# Designing a minibinder against a Lapidilactobacillus flavodoxin-like protein

A tyrosine flanked by serines marks this site on a flavodoxin-like domain-containing protein from Lapidilactobacillus. A neighboring loop carries two consecutive tryptophans, and a nearby helix adds another tyrosine. All structures and outcomes here are predictions, with no affinity measurements behind them.

Target sequence: MSDVSESLIVYFSASGNTKSAAEKISRQTQAEVLAIQPATPYPEAYEDLATVGKKEIDEQILPDLAPLPMNLNAYQTIYLGFPIWWDQPPMLVARFLKEKGLVNKRVIVFATSYSSTIDNSLQVLKKWTENTAVEILGGFLANNEQEIQTGLASWTD

Starting binder, 67 residues: MSEEERYELEFEELLEEMKKTKPDAYKVAKERGNVNPNEKVVEMLRKVLKGEEKDPKSLKDFLMVNF

Modelled complex:
């Protein structure tokens, strides 16, 4: 059984779906929550957001990350949450994975989606981290309470 | 009935109406499969049915980008 007091939930959310998932996970695990943000906010309108997200992915643009308000040293397990954009994580997540504080941590991802599975996002994350000291152990979709309960049982039971 | 169950029910009702009146958009939603409806998905389907969102590509893009 993992020690949930040494876990941190880190998430990016554009308009709330992933934030809601992170809050549900926090209630079940008692883990603290940290939102990450791009230094330059994404557009609010979904069409503009989708266009910017696609451009970042197609051009492999790593947006700047707003400064983190804390270091990650106290936490052994990171639950990393993101919305799925174009069948993969947003490029902001790629930027976050370069943070030095993730070295030698257990990273478990959770993702929200309207219609995507997590499979390609996991493949992309493994590629992004394959020559780094960051280890992605696995992940789960977190679109509803049941998915969260099932996913958490794999990692926190 | 939970909020999630209400959105699932409304999603299915909206899909049935789309099948009749907006068949190109219906095909987009069915071809995606595995749609996880919430309030934003339901509102988007309502816009499609009202003709406020006319391009099936816009629905497809919406379903590919969670936010």
């Amino acid at each position: 059984m993992s020690d949930v007091s040494e876990s941190l939930i880190v998430y990016f959310s554009a308009s709330g779906n992933t934030k809601s998932a992170a809050e549900k996970i926090s209630r079940q695990t008692q883990a603290e929550v940290l939102a990450i943000q791009p230094a330059t906010p994404y557009p609010e309108a979904y069409e503009d957001l989708a266009t910017v997200g696609k451009k970042e992915i197609d051009e492999q643009i790593l947006p700047d990350l707003a400064p983190l308000p804390m270091n990650l040293n106290a936490y052994q397990t990171i639950y990393l949450g993101f919305p799925i954009w174009w069948d993969q994580p947003p490029m902001l997540v790629a930027r976050f994975l370069k943070e030095k504080g993730l070295v030698n941590k257990r990273v478990i991802v959770f993702a929200t989606s309207y219609s995507s599975t997590i499979d390609n996002s996991l493949q992309v994350l493994k590629k992004w981290t394959e020559n780094t000291a960051v280890e992605i152990l696995g992940g789960f979709l977190a679109n509803n309470e049941q998915e969260i309960q099932t996913g958490l049982a794999s990692w926190t039971d | 009935m939970s909020e999630e169950e209400r959105y699932e029910l409304e999603f299915e009702e909206l899909l049935e109406e789309m099948k009749k009146t907006k068949p190109d958009a219906y095909k987009v939603a069915k071809e995606r499969g595995n749609v996880n409806p919430n309030e934003k998905v339901v509102e988007m389907l309502r816009k499609v049915l009202k003709g406020e969102e006319k391009d099936p590509k816009s629905l497809k893009d919406f379903l590919m980008v969670n936010f």

Each variant was made from the best design so far and compared with it.

## 1. F62R

The binder's Phe62, in helix 4, packed against the target's Tyr46 and Tyr114. Arginine there was computed to be strongly unfavorable, and no reliable complex emerged. A flexible, charged side chain probably could not replace a ring that bridged two aromatic residues.

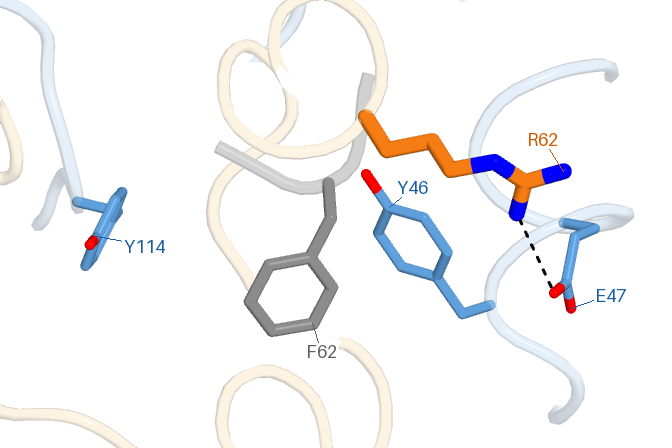
F62R near target Tyr46, Glu47 and Tyr114, with the old side chain gray, the new one orange and target residues blue. In every panel, a dashed line is a polar contact in that particular model; only those that persist from model to model count as bonds in the text.

## 2. N66R

Asn66, in the binder's C-terminal loop, hydrogen-bonded to target Asn17 and Thr112 and lay against Pro83, Ser113 and Tyr114, while its backbone bonded to Ile84 and Trp85. The calculation heavily disfavored arginine. The binder could not be placed with confidence, suggesting that this polar niche needed a closer match in size and hydrogen bonding.

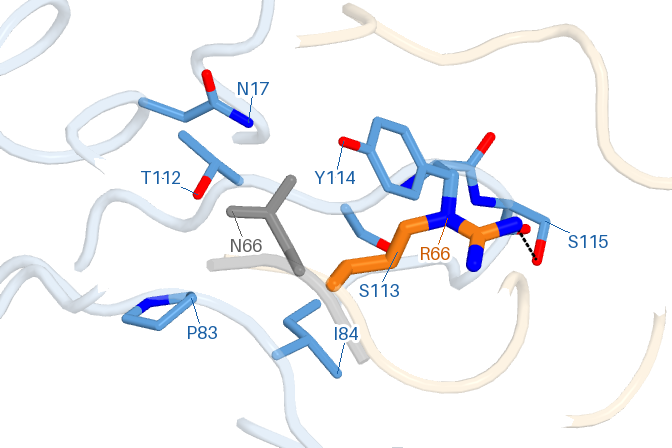
N66R with target Asn17, Pro83, Ile84, Thr112 and Tyr114.

## 3. V41I

Val41, in binder helix 3, rested on the target's Tyr114. Adding one carbon to make isoleucine was strongly disfavored by the calculation and left the binding mode uncertain. Space may have been tight, although the contacts alone did not explain so large an effect.

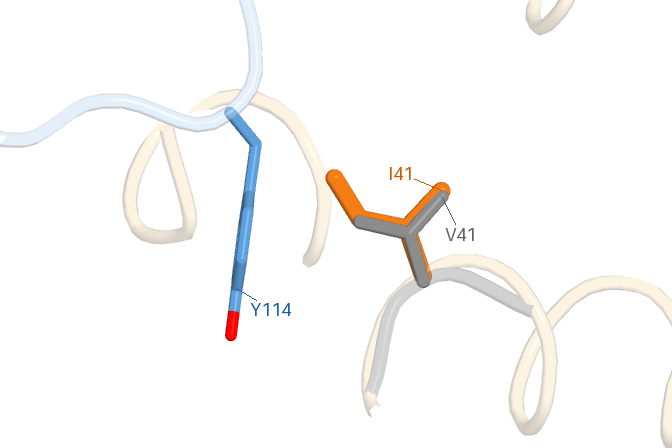
V41I beside target Tyr114, with the variant laid onto the earlier design's pose.

## 4. V65F

In the binder's tail, Val65 touched target Ala50, Trp85 and Trp86. Phenylalanine was computed to be favorable, and this variant became the best design so far.

The ring kept those partners and also reached Tyr46 and Leu49, probably filling the hydrophobic patch more completely. Elsewhere, binder Lys40 settled against Tyr114 and Leu63 gained a backbone bond to Ser115, while Glu4 lost contact with target Asn144 and Glu145, and Asn38 with target Asn17.

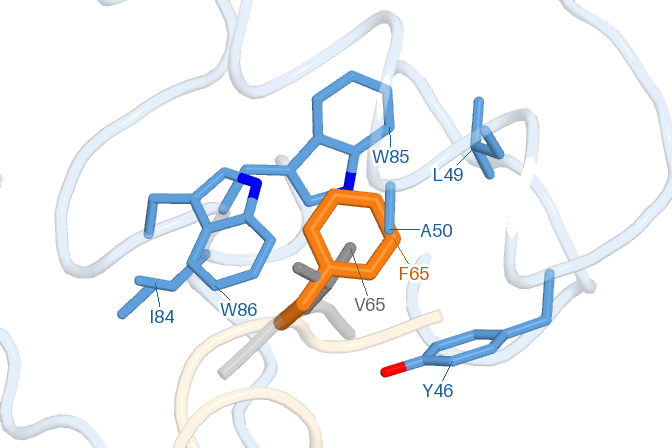
V65F among target Tyr46, Leu49, Ala50, Trp85 and Trp86.

## 5. N34S

The binder's loop residue Asn34 only grazed target Tyr114 through Thr117 and Leu141. The calculation disfavored serine, which stayed loosely near Tyr114 and Ser115 alone. Such faint contacts explained little; asparagine may have helped shape the binder's own loop.

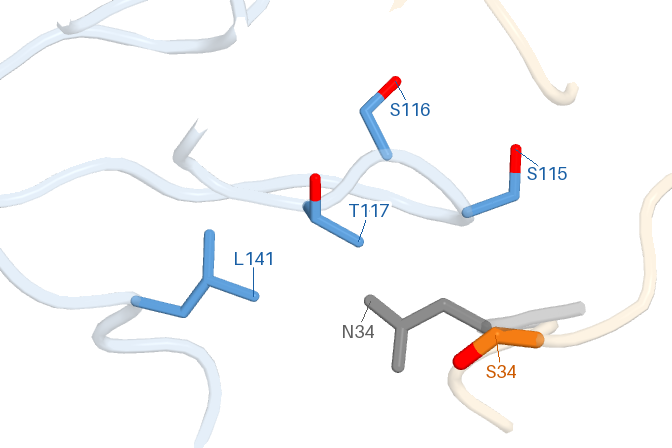
N34S near target Ser115, Ser116, Thr117 and Leu141.

## 6. F67Y

Phe67, the binder's last residue, packed on target Ser15 and Tyr46 and bonded to Ser15 through its backbone. Tyrosine was favored by the calculation and was carried forward with V65F. It preserved these interactions and added packing on Tyr114. No hydrogen bond to the target appeared for the hydroxyl, so the gain may have come from a better-seated ring.

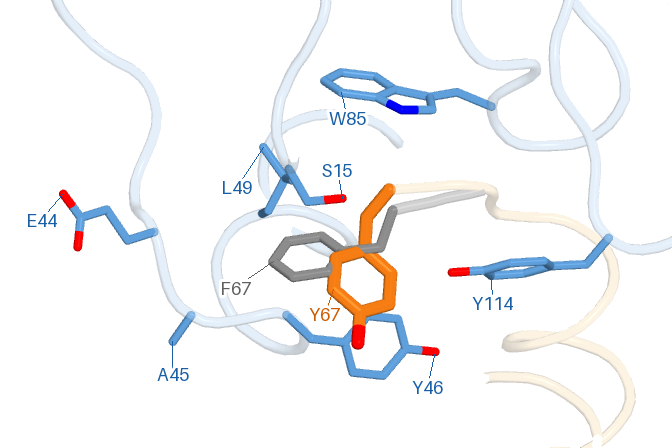
F67Y with target Ser15, Tyr46, Leu49, Trp85 and Tyr114.

## 7. N36V

Binder loop residue Asn36 hydrogen-bonded to the backbone of target Ser113, paired backbones with Tyr114, and packed on Tyr114 and Asn143. Valine was computed to be favorable and joined V65F/F67Y in the best design so far.

The packing and backbone pairing survived, and the binder's Asn66 took over the bond to Ser113. Valine plausibly offered a compact nonpolar surface to Tyr114 while leaving that polar partner to Asn66.

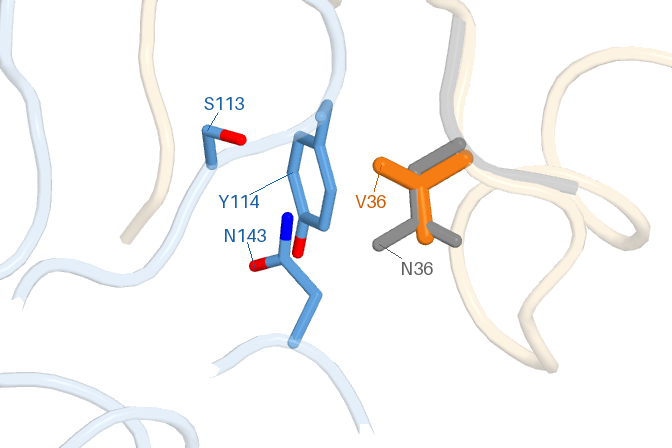
N36V beside target Ser113, Tyr114 and Asn143.

## 8. N66S

The binder's Asn66 now bonded to target Asn17, Thr112 and the Ser113 backbone, besides its own backbone links to Ile84 and Trp85. Shortening it to serine was computed to be highly unfavorable.

Serine kept the backbone links and found the Tyr114 backbone, but lost the other hydrogen bonds and the packing on Pro83. Binder Phe62 also left Tyr46, and Leu63 lost a bond to Ser115. A hydroxyl apparently could not span the partners that the amide had joined.

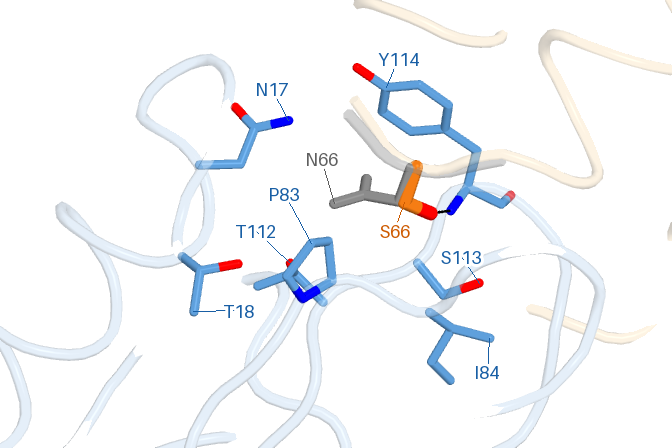
N66S with target Asn17, Pro83, Thr112, Ser113 and Tyr114.

## 9. Y67H

The binder's terminal Tyr67 lay against target Ser15, Tyr46 and Tyr114. Histidine was disfavored by the calculation. It retained the backbone bonds and both tyrosine contacts but no longer packed on Ser15, and binder Arg32 lost its salt bridge to target Asp87. The smaller, more polar ring probably covered this surface less well.

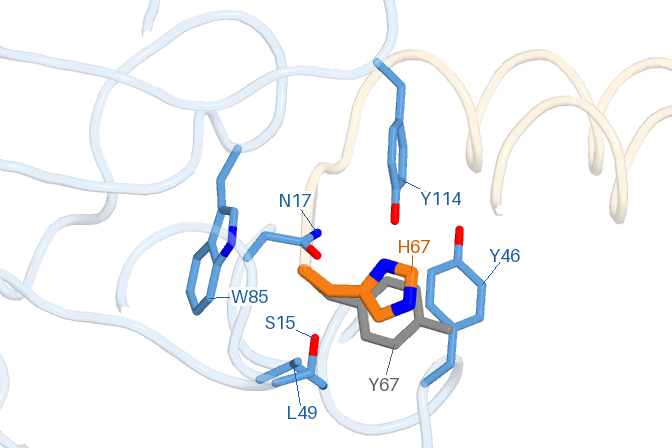
Y67H near target Ser15, Asn17, Tyr46 and Tyr114.

## 10. N66F

This variant put phenylalanine where the binder's Asn66 bridged target Asn17, Thr112 and Ser113. The calculation strongly disfavored it and gave no dependable pose. The bulky ring could not supply the amide's hydrogen bonds, consistent with a niche that selected for both size and polarity.

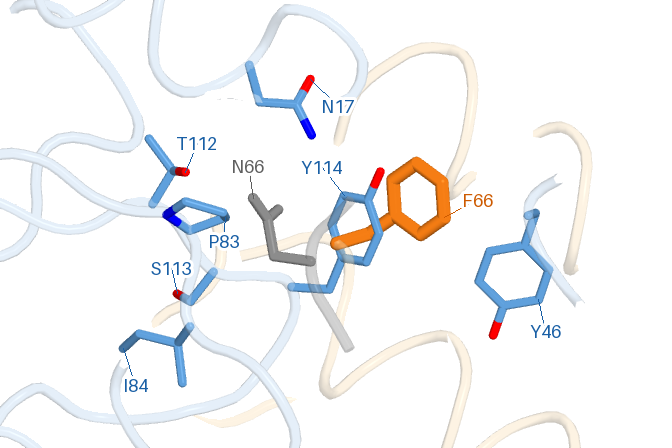
N66F laid onto the earlier design's pose, near target Asn17, Pro83, Thr112 and Tyr114.

## 11. R32A

Arg32, in binder helix 2, formed a salt bridge with target Asp87 and hydrogen bonds with Ser115 and Ser116. Alanine was computed to be about neutral, and arginine stayed. The methyl group merely brushed Ser115, so the lost polar interactions seemed to have little net value, perhaps because water could replace them.

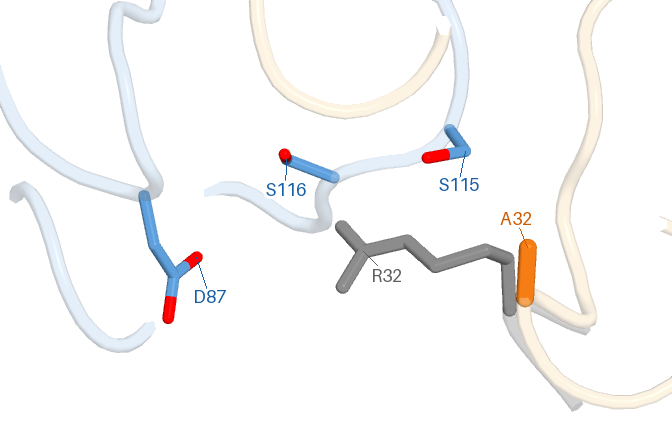
R32A with target Asp87, Ser115 and Ser116.

## 12. V35M

The binder's Val35 sat in a loop, only just in reach of target Tyr114 and Ser115. Methionine was computed to be unfavorable. It made the same marginal contacts, and the Arg32 salt bridge to target Asp87 disappeared. Since R32A had shed that bridge at little cost, the contacts left this result unexplained.

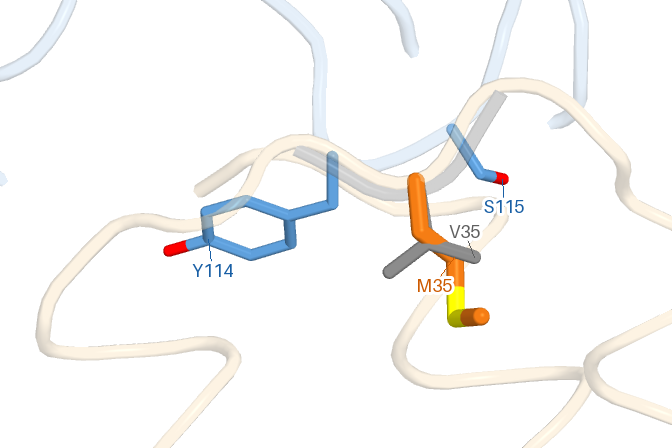
V35M near target Tyr114 and Ser115.

## 13. R32Y

Tyrosine replaced the binder's Arg32, the partner of target Asp87, Ser115 and Ser116. The calculation disfavored this substitution. Only packing on Ser115 remained, and binder Leu63 lost its backbone pairing with that serine. Given that alanine was tolerated, the ring's bulk was a likelier cause than the missing charge.

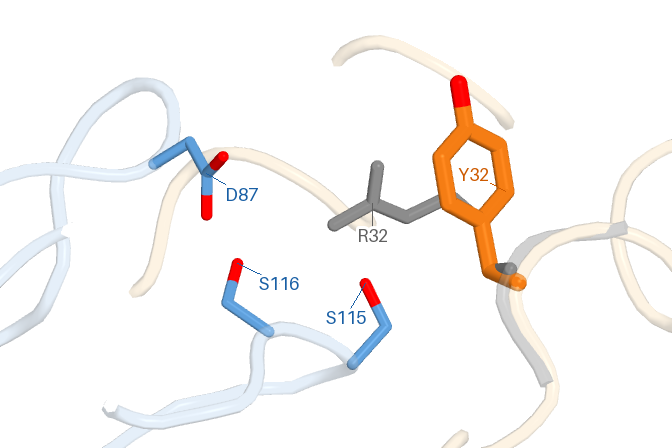
R32Y with target Asp87, Ser115 and Ser116.

## 14. R32E

Glutamate reversed the charge of binder Arg32, which faced target Asp87 and the adjacent serines. It was computed to be very unfavorable, with no trustworthy arrangement of the two chains. Repulsion from Asp87 would explain why an acid fared so much worse than alanine.

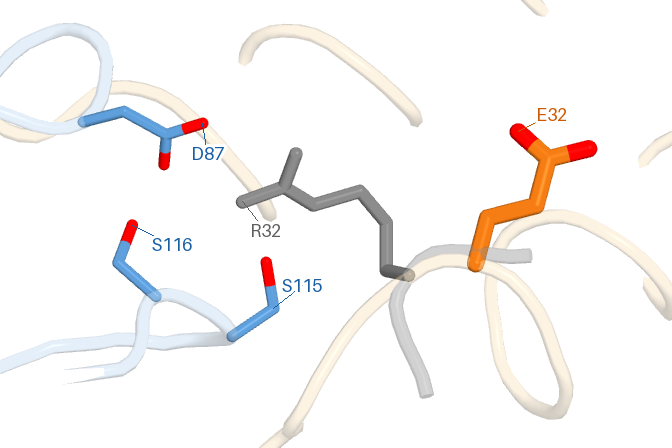
R32E laid onto the earlier design's pose, near target Asp87, Ser115 and Ser116.

## 15. F65L

The binder's Phe65 contacted target Tyr46, Leu49, Ala50, Trp85 and Trp86. Leucine was strongly disfavored by the calculation, even though it touched the same residues.

Binder Arg32 and Tyr67 gained contacts with the Ser115 backbone and Leu49, respectively, but Leu63 and Asn66 lost bonds to the backbone of Ser115 and Ser113. The broad aromatic face may have both packed better and held the tail in position.

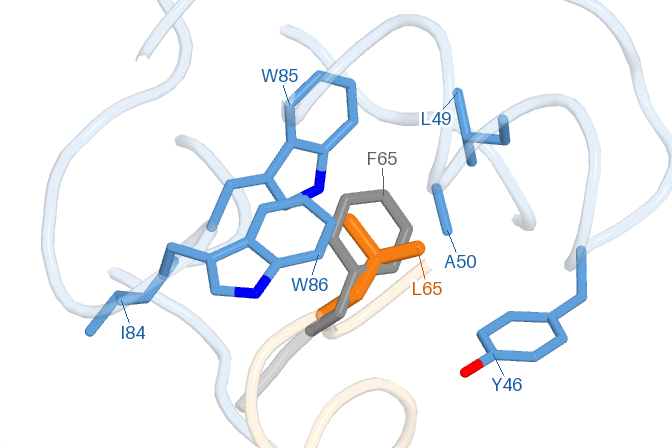
F65L among target Tyr46, Leu49, Ala50, Trp85 and Trp86.

## 16. F65I

Isoleucine was next tried in place of binder Phe65, in the patch running from target Tyr46 to Trp86. The calculation again found a large unfavorable effect.

Ile65 reached only Leu49, Ala50 and Trp85. Binder Met44 and Glu53 picked up Tyr46, bringing Glu53 near the like-charged target Glu47, while Arg32 and Leu63 lost polar contacts. The branched side chain probably underfilled the patch and let the interface shift.

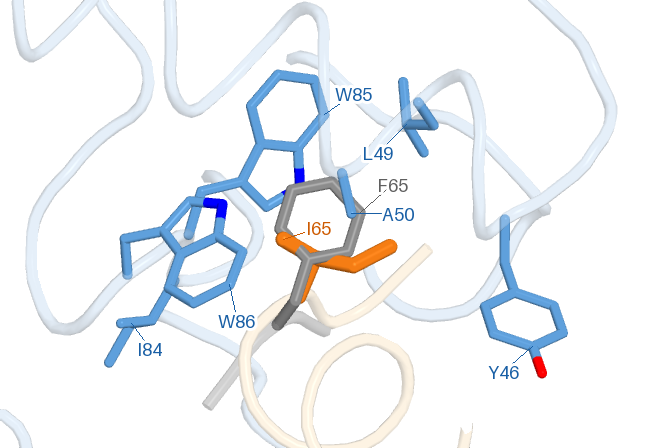
F65I among target Tyr46, Leu49, Ala50, Trp85 and Trp86.

## 17. F65V

This substitution restored the binder's original valine where Phe65 lay against the target's tryptophans, Tyr46, Leu49 and Ala50. It was computed to be strongly unfavorable, and no convincing complex formed. Valine had supported a pose in the starting design, so the design carrying N36V/F67Y may have depended more on the ring.

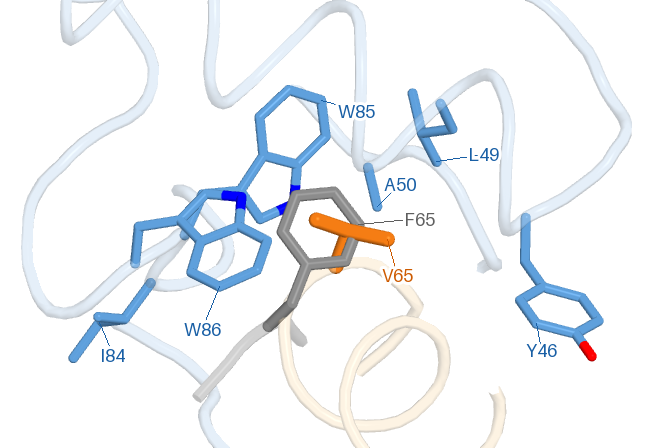
F65V among target Tyr46, Leu49, Ala50, Trp85 and Trp86.

## 18. L63H

Leu63, in binder helix 4, hydrogen-bonded to target Ser115 through its backbone. The calculation heavily disfavored histidine and could not settle on a pose. Histidine has the same backbone, so the contacts offered no direct explanation; leucine may have supported the binder's own packing.

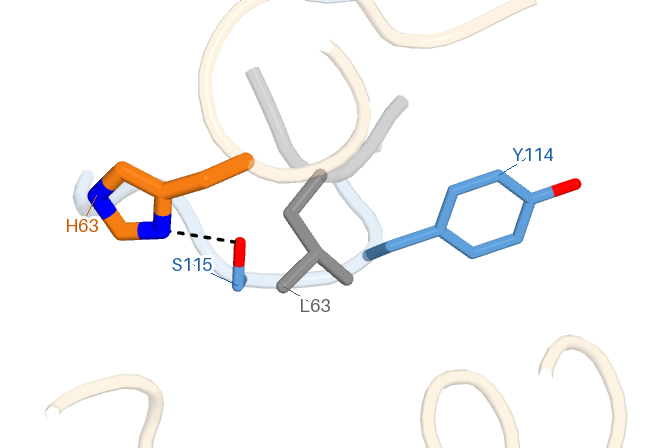
L63H near target Tyr114 and Ser115.

## What the predictions favor at this site

The best design overall carried N36V/V65F/F67Y. It was strongly favored over the start, and its interface was predicted with confidence.

Final binder: MSEEERYELEFEELLEEMKKTKPDAYKVAKERGNVVPNEKVVEMLRKVLKGEEKDPKSLKDFLMFNY

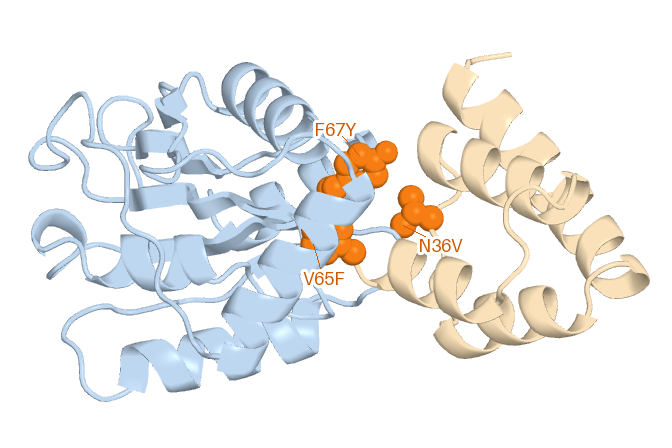
The final complex, with the target pale blue, the binder pale orange and side chains that differ from the start as orange spheres.

The binder's C-terminal stretch carried most of the modelled interface. The predictions favored phenylalanine at 65, against target Tyr46, Leu49, Ala50, Trp85 and Trp86, and asparagine at 66, linking target Asn17, Thr112 and Ser113. Binder Phe62 and Tyr67 each contacted both target Tyr46 and Tyr114, and compact valines suited binder positions 36 and 41 beside Tyr114. Backbone bonds from Leu63, Met64, Asn66 and Tyr67 tied this stretch to the target's loops.

Among the residues tried, the predictions argued against aliphatic side chains at binder position 65, any replacement of Asn66, arginine at 62, histidine at 63 or 67, and extra bulk at 41. Position 32 accepted arginine or alanine, but tyrosine and especially glutamate were disfavored near target Asp87. Binder Asn34 and Val35 were also best left in place, despite their slight contact with the target.